Minibinder designs against a Symploca DUF4189 domain-containing protein

The starting design was a 77-residue minibinder with three helices. It lay with its first two helices against the target, a DUF4189 domain-containing protein from an unclassified Symploca, possibly represented here by a single domain. All structures and binding effects were predicted rather than measured, and may be mistaken.

Target sequence: MDKLTPFCLATTLLAVATPAALAGNATNSPLDCQESGDTIQLMGSSDPSTKTEIFRWEKNIFPGDSAENLCEQTIENLTAAVSYGEVGEENFYLRIAKNAGVNNLCLATIDSECRRILFELLPNQTQPVEAYLKRKYSVASATDERGFERGSYRVRSRFLFWQQ

Starting binder sequence: NPATPSQVAAMIWALARIRRRIAKYKEKLRQTGDGARRRQIRRWLESIRRILLEVANNFPNPEVRELARQAIALVDA

Folding the sequences together gives this model.
Amino acid sequence: MDKLTPFCLATTLLAVATPAALAGNATNSPLDCQESGDTIQLMGSSDPSTKTEIFRWEKNIFPGDSAENLCEQTIENLTAAVSYGEVGEENFYLRIAKNAGVNNLCLATIDSECRRILFELLPNQTQPVEAYLKRKYSVASATDERGFERGSYRVRSRFLFWQQ
Amino acid sequence: NPATPSQVAAMIWALARIRRRIAKYKEKLRQTGDGARRRQIRRWLESIRRILLEVANNFPNPEVRELARQAIALVDA
């Protein structure tokens, strides 16, 4: 039996319109703030199914709505750091550093004690925050050799980028 | 030194989140009569305004700078 009808339904791939071009890579920051009991957590994700605590505010140390505000401020500052190219490909560092006599939690680099302020620390908040960082992260020994007043704590940069 | 597309996308995402936070804090001001609480919320809005001014003045993309200026107008409204 001949193939008498050469008419093929040209299922046009043109009907599958390419989505509008994504700005740069297809990645949005996966950062979010979550309330968990007496804490506010900054959560990061390197994939849609896994969330990891990057930082935590205890409400007895950060009273009122200040924990929520500081979490949002930190998301904004970390995202700005990404946007300005201040975040290394593999790791960035957290450090407590003084700026104009005031301690801040900072995004740091190997060469900079405070590349970008994340949020200000009151005097009663400084020790509890550093104790948390010591429990959560490894101290980067190379930065200790630079004479910085406080240790640097290594965090994986992938928590700031949505990988696809 | 122009921003890369991914840097632009990240800042646009942050500005959208900031807009939501501005709206939330302005609504809290409408609902709160306590003076100390109102001063706290105003300080948070001023902190947001400083971040937006940095972006509006310095970000190496004119569309992003305009979005930051629009968000400042929301703070000031």

The binder's first helix ran along a helical stretch of the target from Asn69 to Ser83, making both nonpolar and charged contacts. Its second helix reached the target's Asp65 at one end and Arg116 at the other, and the following loop rested on the target's Ser83 and Tyr84. Each design below was made from the best one so far, called the template, and compared with it.

Design 1. Serine 6 was changed to tyrosine and arginine 17 to lysine, both in the first helix. Ser6 had no steady contact, whereas Arg17 formed salt bridges with the target's Asp32 and Glu72 and lay against its Ile75. The variant was predicted to bind far less strongly than the template, and could not be placed reliably on the target. Lysine keeps the charge but may span two carboxylates less well than arginine's broad guanidinium group. The bulky tyrosine could also have contributed.

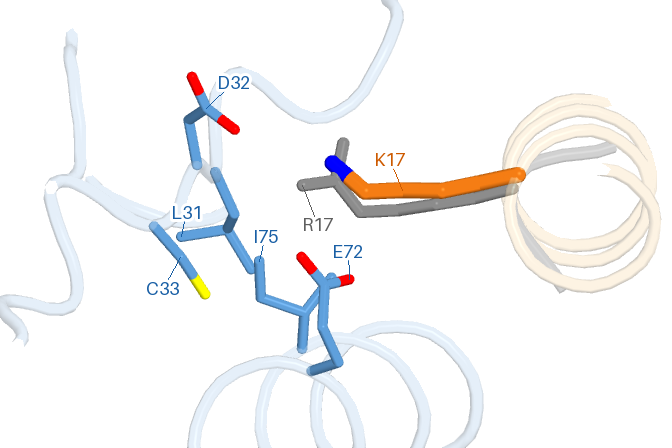
Arginine 17 to lysine near the target's Asp32, Glu72 and Ile75, laid onto the template's pose, with the old side chain gray, the new one orange and target residues blue. Here and below, any dashes link polar atoms that lie close in one sampled model; some don't hold up in repeat predictions, and the text doesn't count them.

Design 2. Valine 8 became isoleucine and methionine 11 became histidine, again in the first helix. Val8 had no regular partner, while Met11 touched the target's Ala80 and Ser83 and shared a backbone hydrogen bond with the latter. The pair was likely a major setback for predicted binding, with no dependable pose. A rigid, polar ring may fit this patch less well than flexible methionine, though the substitutions were not separated.

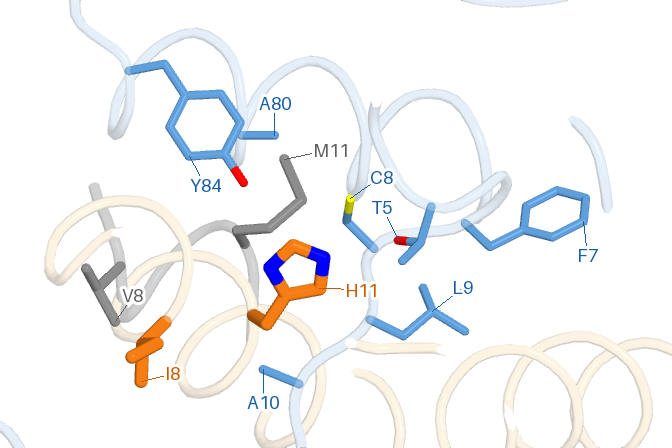
Methionine 11 to histidine and valine 8 to isoleucine, with the target's Phe7, Ala80 and Tyr84.

Design 3. Serine 6 was changed to isoleucine and alanine 14 to leucine. Ser6 made no lasting contact, and Ala14, midway along the first helix, touched the target's Thr79. The modelled complex was tighter than the template's, so this design became the template. Leu14 reached the target's Glu76 as well as Thr79, and Ile6 remained free. Elsewhere, the binder's Glu54 gained the target's Tyr84, and its Met11 lost Ala80. Leucine plausibly filled space that alanine had left empty.

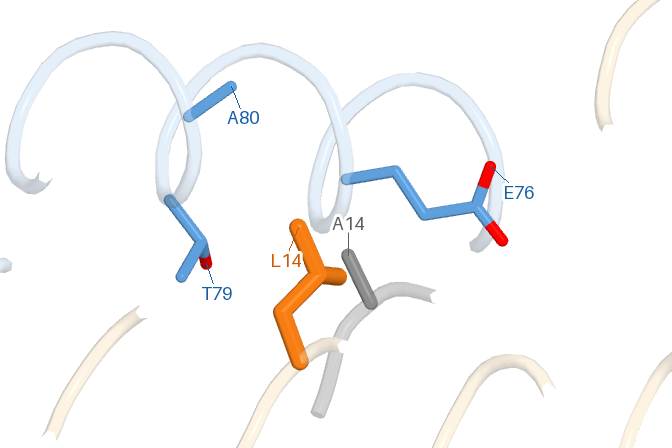
Alanine 14 to leucine beside the target's Glu76, Thr79 and Ala80.

Design 4. Tryptophan 13 became leucine and glutamate 63 became methionine. In the template, Trp13 in the first helix covered the target's Ala26, Ser29, Ile75, Thr79 and Trp162, while Glu63 in the third had no steady contact. Binding was computed to be much weaker. Leu13 kept only Ala26, and Met63 met the target's Val16. The binder shifted, and its Gln7 lost a backbone hydrogen bond to the target's Ser83. Leucine was probably too small to replace the broad indole ring.

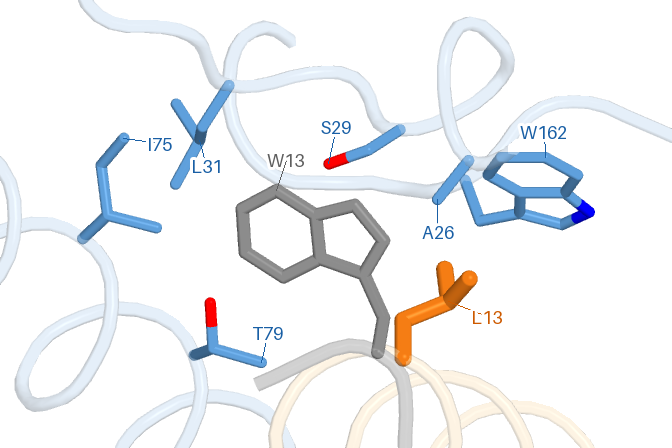
Tryptophan 13 to leucine among the target's Ala26, Ser29, Ile75, Thr79 and Trp162.

Design 5. Leucine 14 was returned to alanine, and arginine 37, in the second helix, became glutamate. Leu14 had touched the target's Glu76 and Thr79, and Arg37 had paired with its Asp65. The prediction was a large step backward. Ala14 kept only Thr79, and Glu37 found no partner. The binder's Met11 and Tyr25 gained some packing, but its Arg21 lost a hydrogen bond to the target's Asn69. Reduced packing at position 14 and a reversed charge near Asp65 may both have mattered.

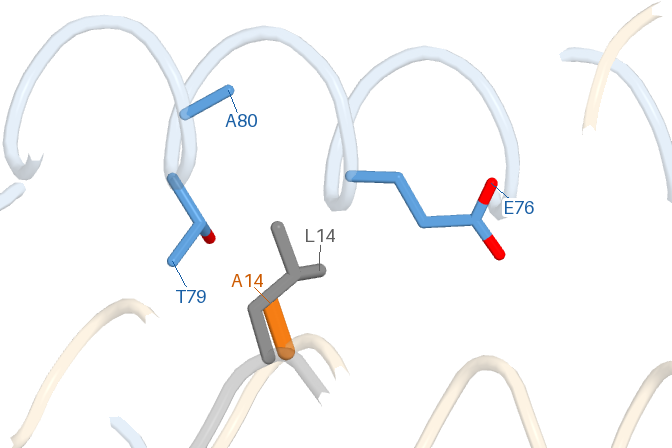
Leucine 14 to alanine beside the target's Glu76, Thr79 and Ala80.

Design 6. Glutamate 54, late in the second helix, was changed to isoleucine, and phenylalanine 59, in the next loop, to leucine. Glu54 had lain against the target's Tyr84 and formed a salt bridge with its Arg116; Phe59 had rested on Ser83 and Tyr84. The complex was predicted to be far looser, and its arrangement was uncertain. Isoleucine cannot pair with arginine, and leucine lacks an aromatic face to offer Tyr84, so either could have been responsible.

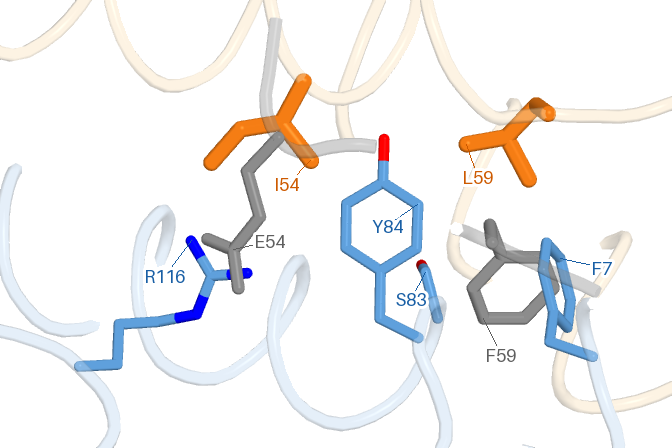
Glutamate 54 to isoleucine and phenylalanine 59 to leucine, with the target's Ser83, Tyr84 and Arg116.

Design 7. Tryptophan 44 and glutamate 54, both in the second helix, became tyrosines. Trp44 had covered the target's Asp65, Ser66 and Asn69, and Glu54 had engaged its Tyr84 and Arg116. This variant was expected to bind much more weakly than the template. No trustworthy pose emerged. The smaller ring at position 44 and the missing charge at position 54 were both plausible causes.

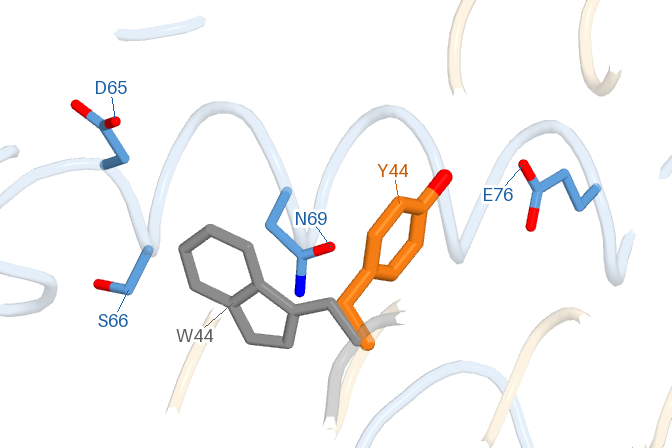
Tryptophan 44 to tyrosine near the target's Asp65, Ser66 and Asn69, laid onto the template's pose.

Design 8. Asparagine 1 became glutamine and methionine 11 became leucine. Asn1, at the chain's tip, had no steady contact, while Met11 sat against the target's Ser83 with its backbone hydrogen bond. Predicted binding suffered a severe setback, and the binder could not be positioned with confidence. Position 11 was the likelier cause: branched leucine, like histidine, may not fit where slender methionine did.

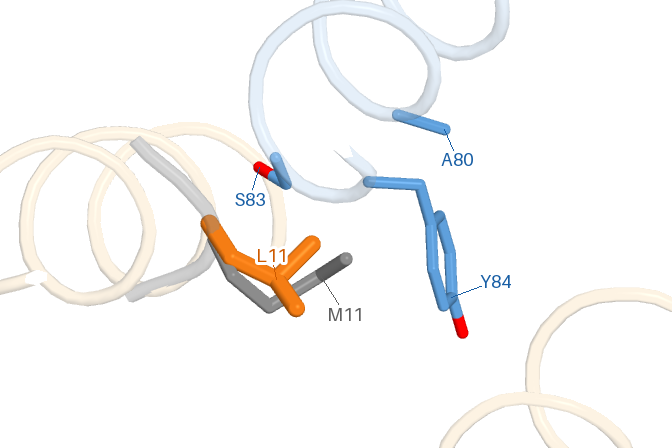
Methionine 11 to leucine near the target's Ala80, Ser83 and Tyr84, laid onto the template's pose.

Design 9. Tryptophan 13 was changed to glutamate and phenylalanine 59 to tyrosine. Trp13 had occupied the target patch around Ile75, Thr79 and Trp162, and Phe59 had touched Ser83 and Tyr84. The modelled complex was much looser. Glu13 only grazed the target's Asn25, Asn28 and Trp162, whereas Tyr59 kept Tyr84 and hydrogen-bonded to the Ser83 backbone. The pose moved, breaking the backbone bonds from the binder's Gln7 and Met11 to Ser83 and the salt bridge from its Arg17 to Asp32. A smaller, charged group probably suited the largely nonpolar patch poorly.

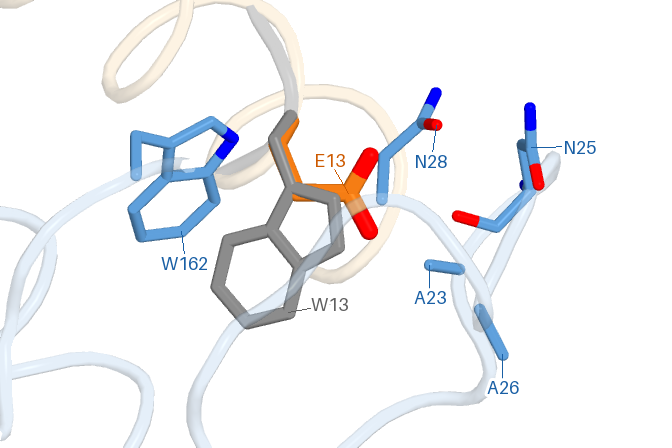
Tryptophan 13 to glutamate near the target's Asn25, Asn28 and Trp162, with the old binder laid onto the new pose.

Design 10. Asparagine 58, in the loop, became aspartate, and glutamate 63, in the third helix, became glutamine. Asn58 had just brushed the target's Tyr84, and Glu63 had no regular partner. The variant was predicted to bind more strongly and became the template. Asp58 still only brushed Tyr84 and Gln63 stayed free, so the contacts did not explain the gain.

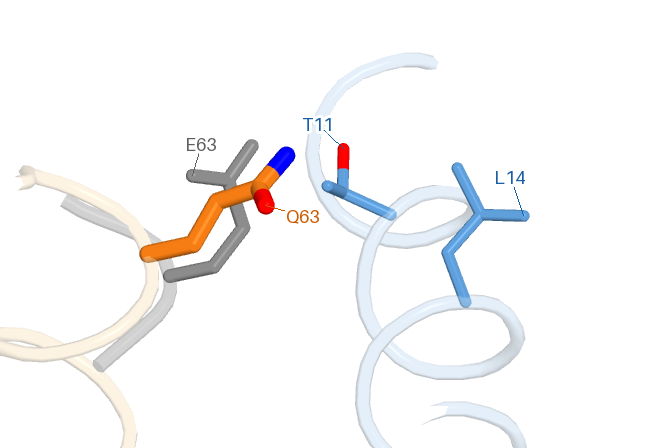
Glutamate 63 to glutamine, with the target's Thr11 and Leu14.

Design 11. Tryptophan 13 became isoleucine and aspartate 58 became valine. Trp13 had spanned the target's Ala26, Ser29, Ile75, Thr79 and Trp162, and Asp58 had lightly touched its Tyr84. The substitutions were likely a heavy loss for predicted binding, and left no reliable pose. As with leucine, hydrophobicity without tryptophan's size seemed insufficient at position 13, although valine in the loop may have added to the loss.

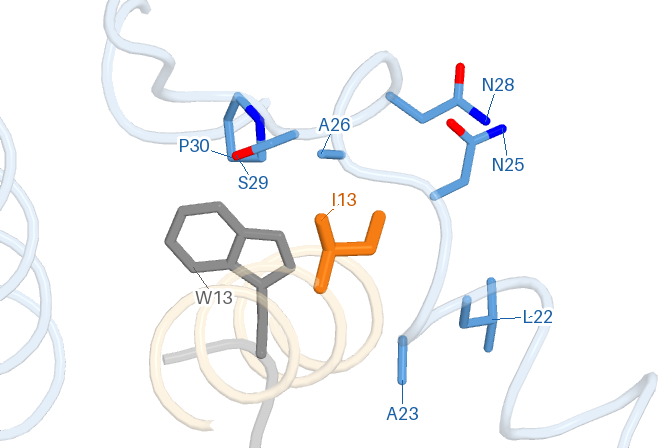
Tryptophan 13 to isoleucine, with the target's Leu22, Ala26, Ser29 and Pro30.

Design 12. Isoleucine 18 was changed to methionine and arginine 20 to proline, both in the first helix. Ile18 had touched the target's Glu76, while Arg20 made no lasting contact. The computed complex was tighter, and this design became the template. Met18 kept Glu76, and Pro20 had no partner. In the second helix, Ser47 gained the target's Gln73, and Ile51 gained Glu76 and Asn77, although the binder's Arg21 lost its hydrogen bond to Asn69. Proline usually strains a helix, but a bend there, or methionine's flexibility, may have let the second helix settle closer.

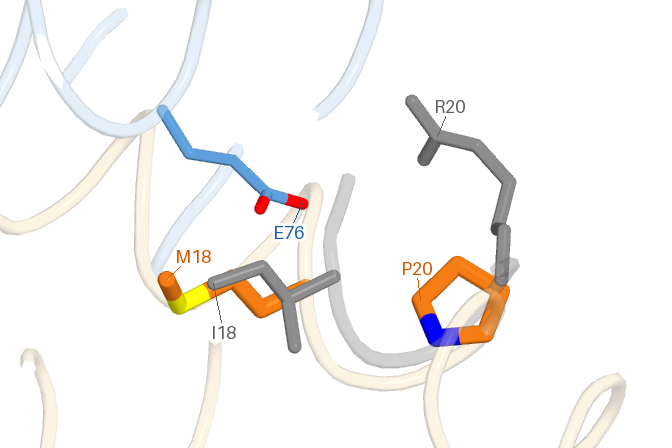
Isoleucine 18 to methionine and arginine 20 to proline, with the target's Glu76.

Design 13. Serine 47 became arginine and valine 55 became isoleucine, both in the second helix. Ser47 had rested on the target's Gln73, and Val55 on its Tyr84. Binding was predicted to be weaker than the template's. Arg47 added a hydrogen bond to Gln73, but Ile55 scarcely reached Tyr84. The binder's Leu14, Tyr25 and Ile51 lost the target's Ala80, Asn69 and Asn77, respectively. The larger side chains may have disturbed more packing than the new bond repaid.

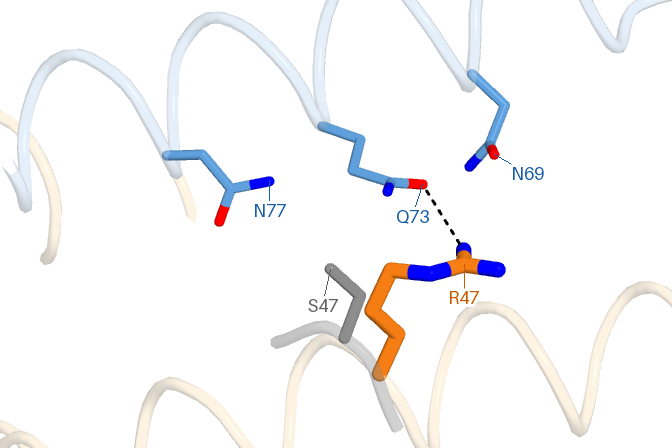
Serine 47 to arginine beside the target's Asn69, Gln73 and Asn77.

Design 14. Leucine 14 was changed to phenylalanine and glutamate 54 to glutamine. Leu14 had touched the target's Glu76, Thr79 and Ala80. Glu54 had packed against Tyr84, shared a backbone hydrogen bond with it and paired with Arg116, while lying near the like-charged Glu86. The pair was likely a large setback for modelled binding. Phe14 lost Ala80, and Gln54 kept Tyr84 but not the salt bridge. The binder's Arg17 also lost the target's Asp32, and its Trp44 lost Asp65. The ring may have been too bulky, and pairing with Arg116 may have been worth more than relief from Glu86.

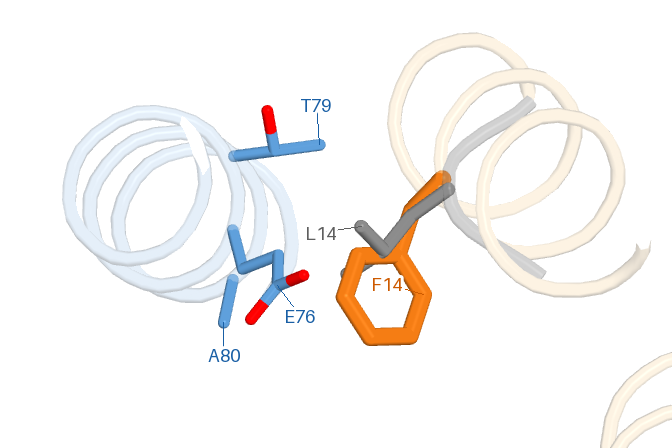
Leucine 14 to phenylalanine beside the target's Glu76, Thr79 and Ala80.

Design 15. Isoleucine 6 became valine and serine 47 became aspartate. In this template Ile6 touched the target's Gln164, and Ser47 its Gln73. The predicted complex was about as tight as the template's, and the template was kept. Val6 had no steady contact and Asp47 only skimmed Gln73. The binder's Ile12, Leu14 and Tyr25 lost some packing, while its Arg21 regained the hydrogen bond to the target's Asn69. These changes may have been minor or may have offset one another.

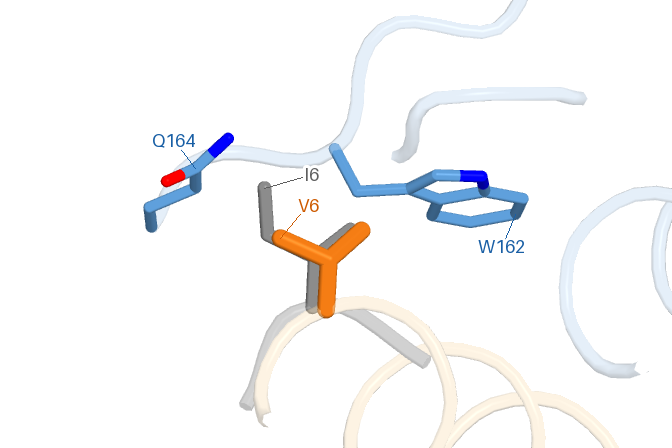
Isoleucine 6 to valine near the target's Trp162 and Gln164.

The best overall was design 12, carrying Ile6, Leu14, Met18, Pro20, Asp58 and Gln63. It was predicted to bind far better than the starting design, through a confidently modelled interface in which Asp58 hydrogen-bonded to the target's Tyr84.

Final binder sequence: NPATPIQVAAMIWLLARMRPRIAKYKEKLRQTGDGARRRQIRRWLESIRRILLEVANDFPNPQVRELARQAIALVDA

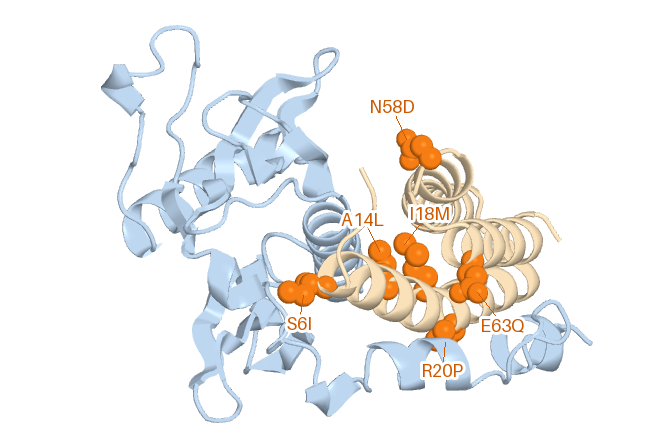
The final complex, with the target pale blue, the binder pale orange and side chains that differ from the start as orange spheres.

Because substitutions came in pairs, the preferences at single positions remained inferences. The predictions favored a first helix with a large aromatic tryptophan at 13 against the target's Ile75, Thr79 and Trp162, a mid-sized leucine at 14 over Glu76, Thr79 and Ala80, and flexible methionines at 11 and 18. They also favored complementary charge: the binder's Arg17 toward the target's Asp32 and Glu72, Arg21 toward Glu76, Lys28 and Arg37 toward Asp65, and Glu54 toward Arg116. The binder's Trp44 and Phe59 covered the two ends of the target's helical stretch. Designs fared worse in the predictions when they shrank the tryptophans, replaced Met11, removed or reversed a paired charge, or added bulk at positions 14, 47 and 55 beyond that of the final design.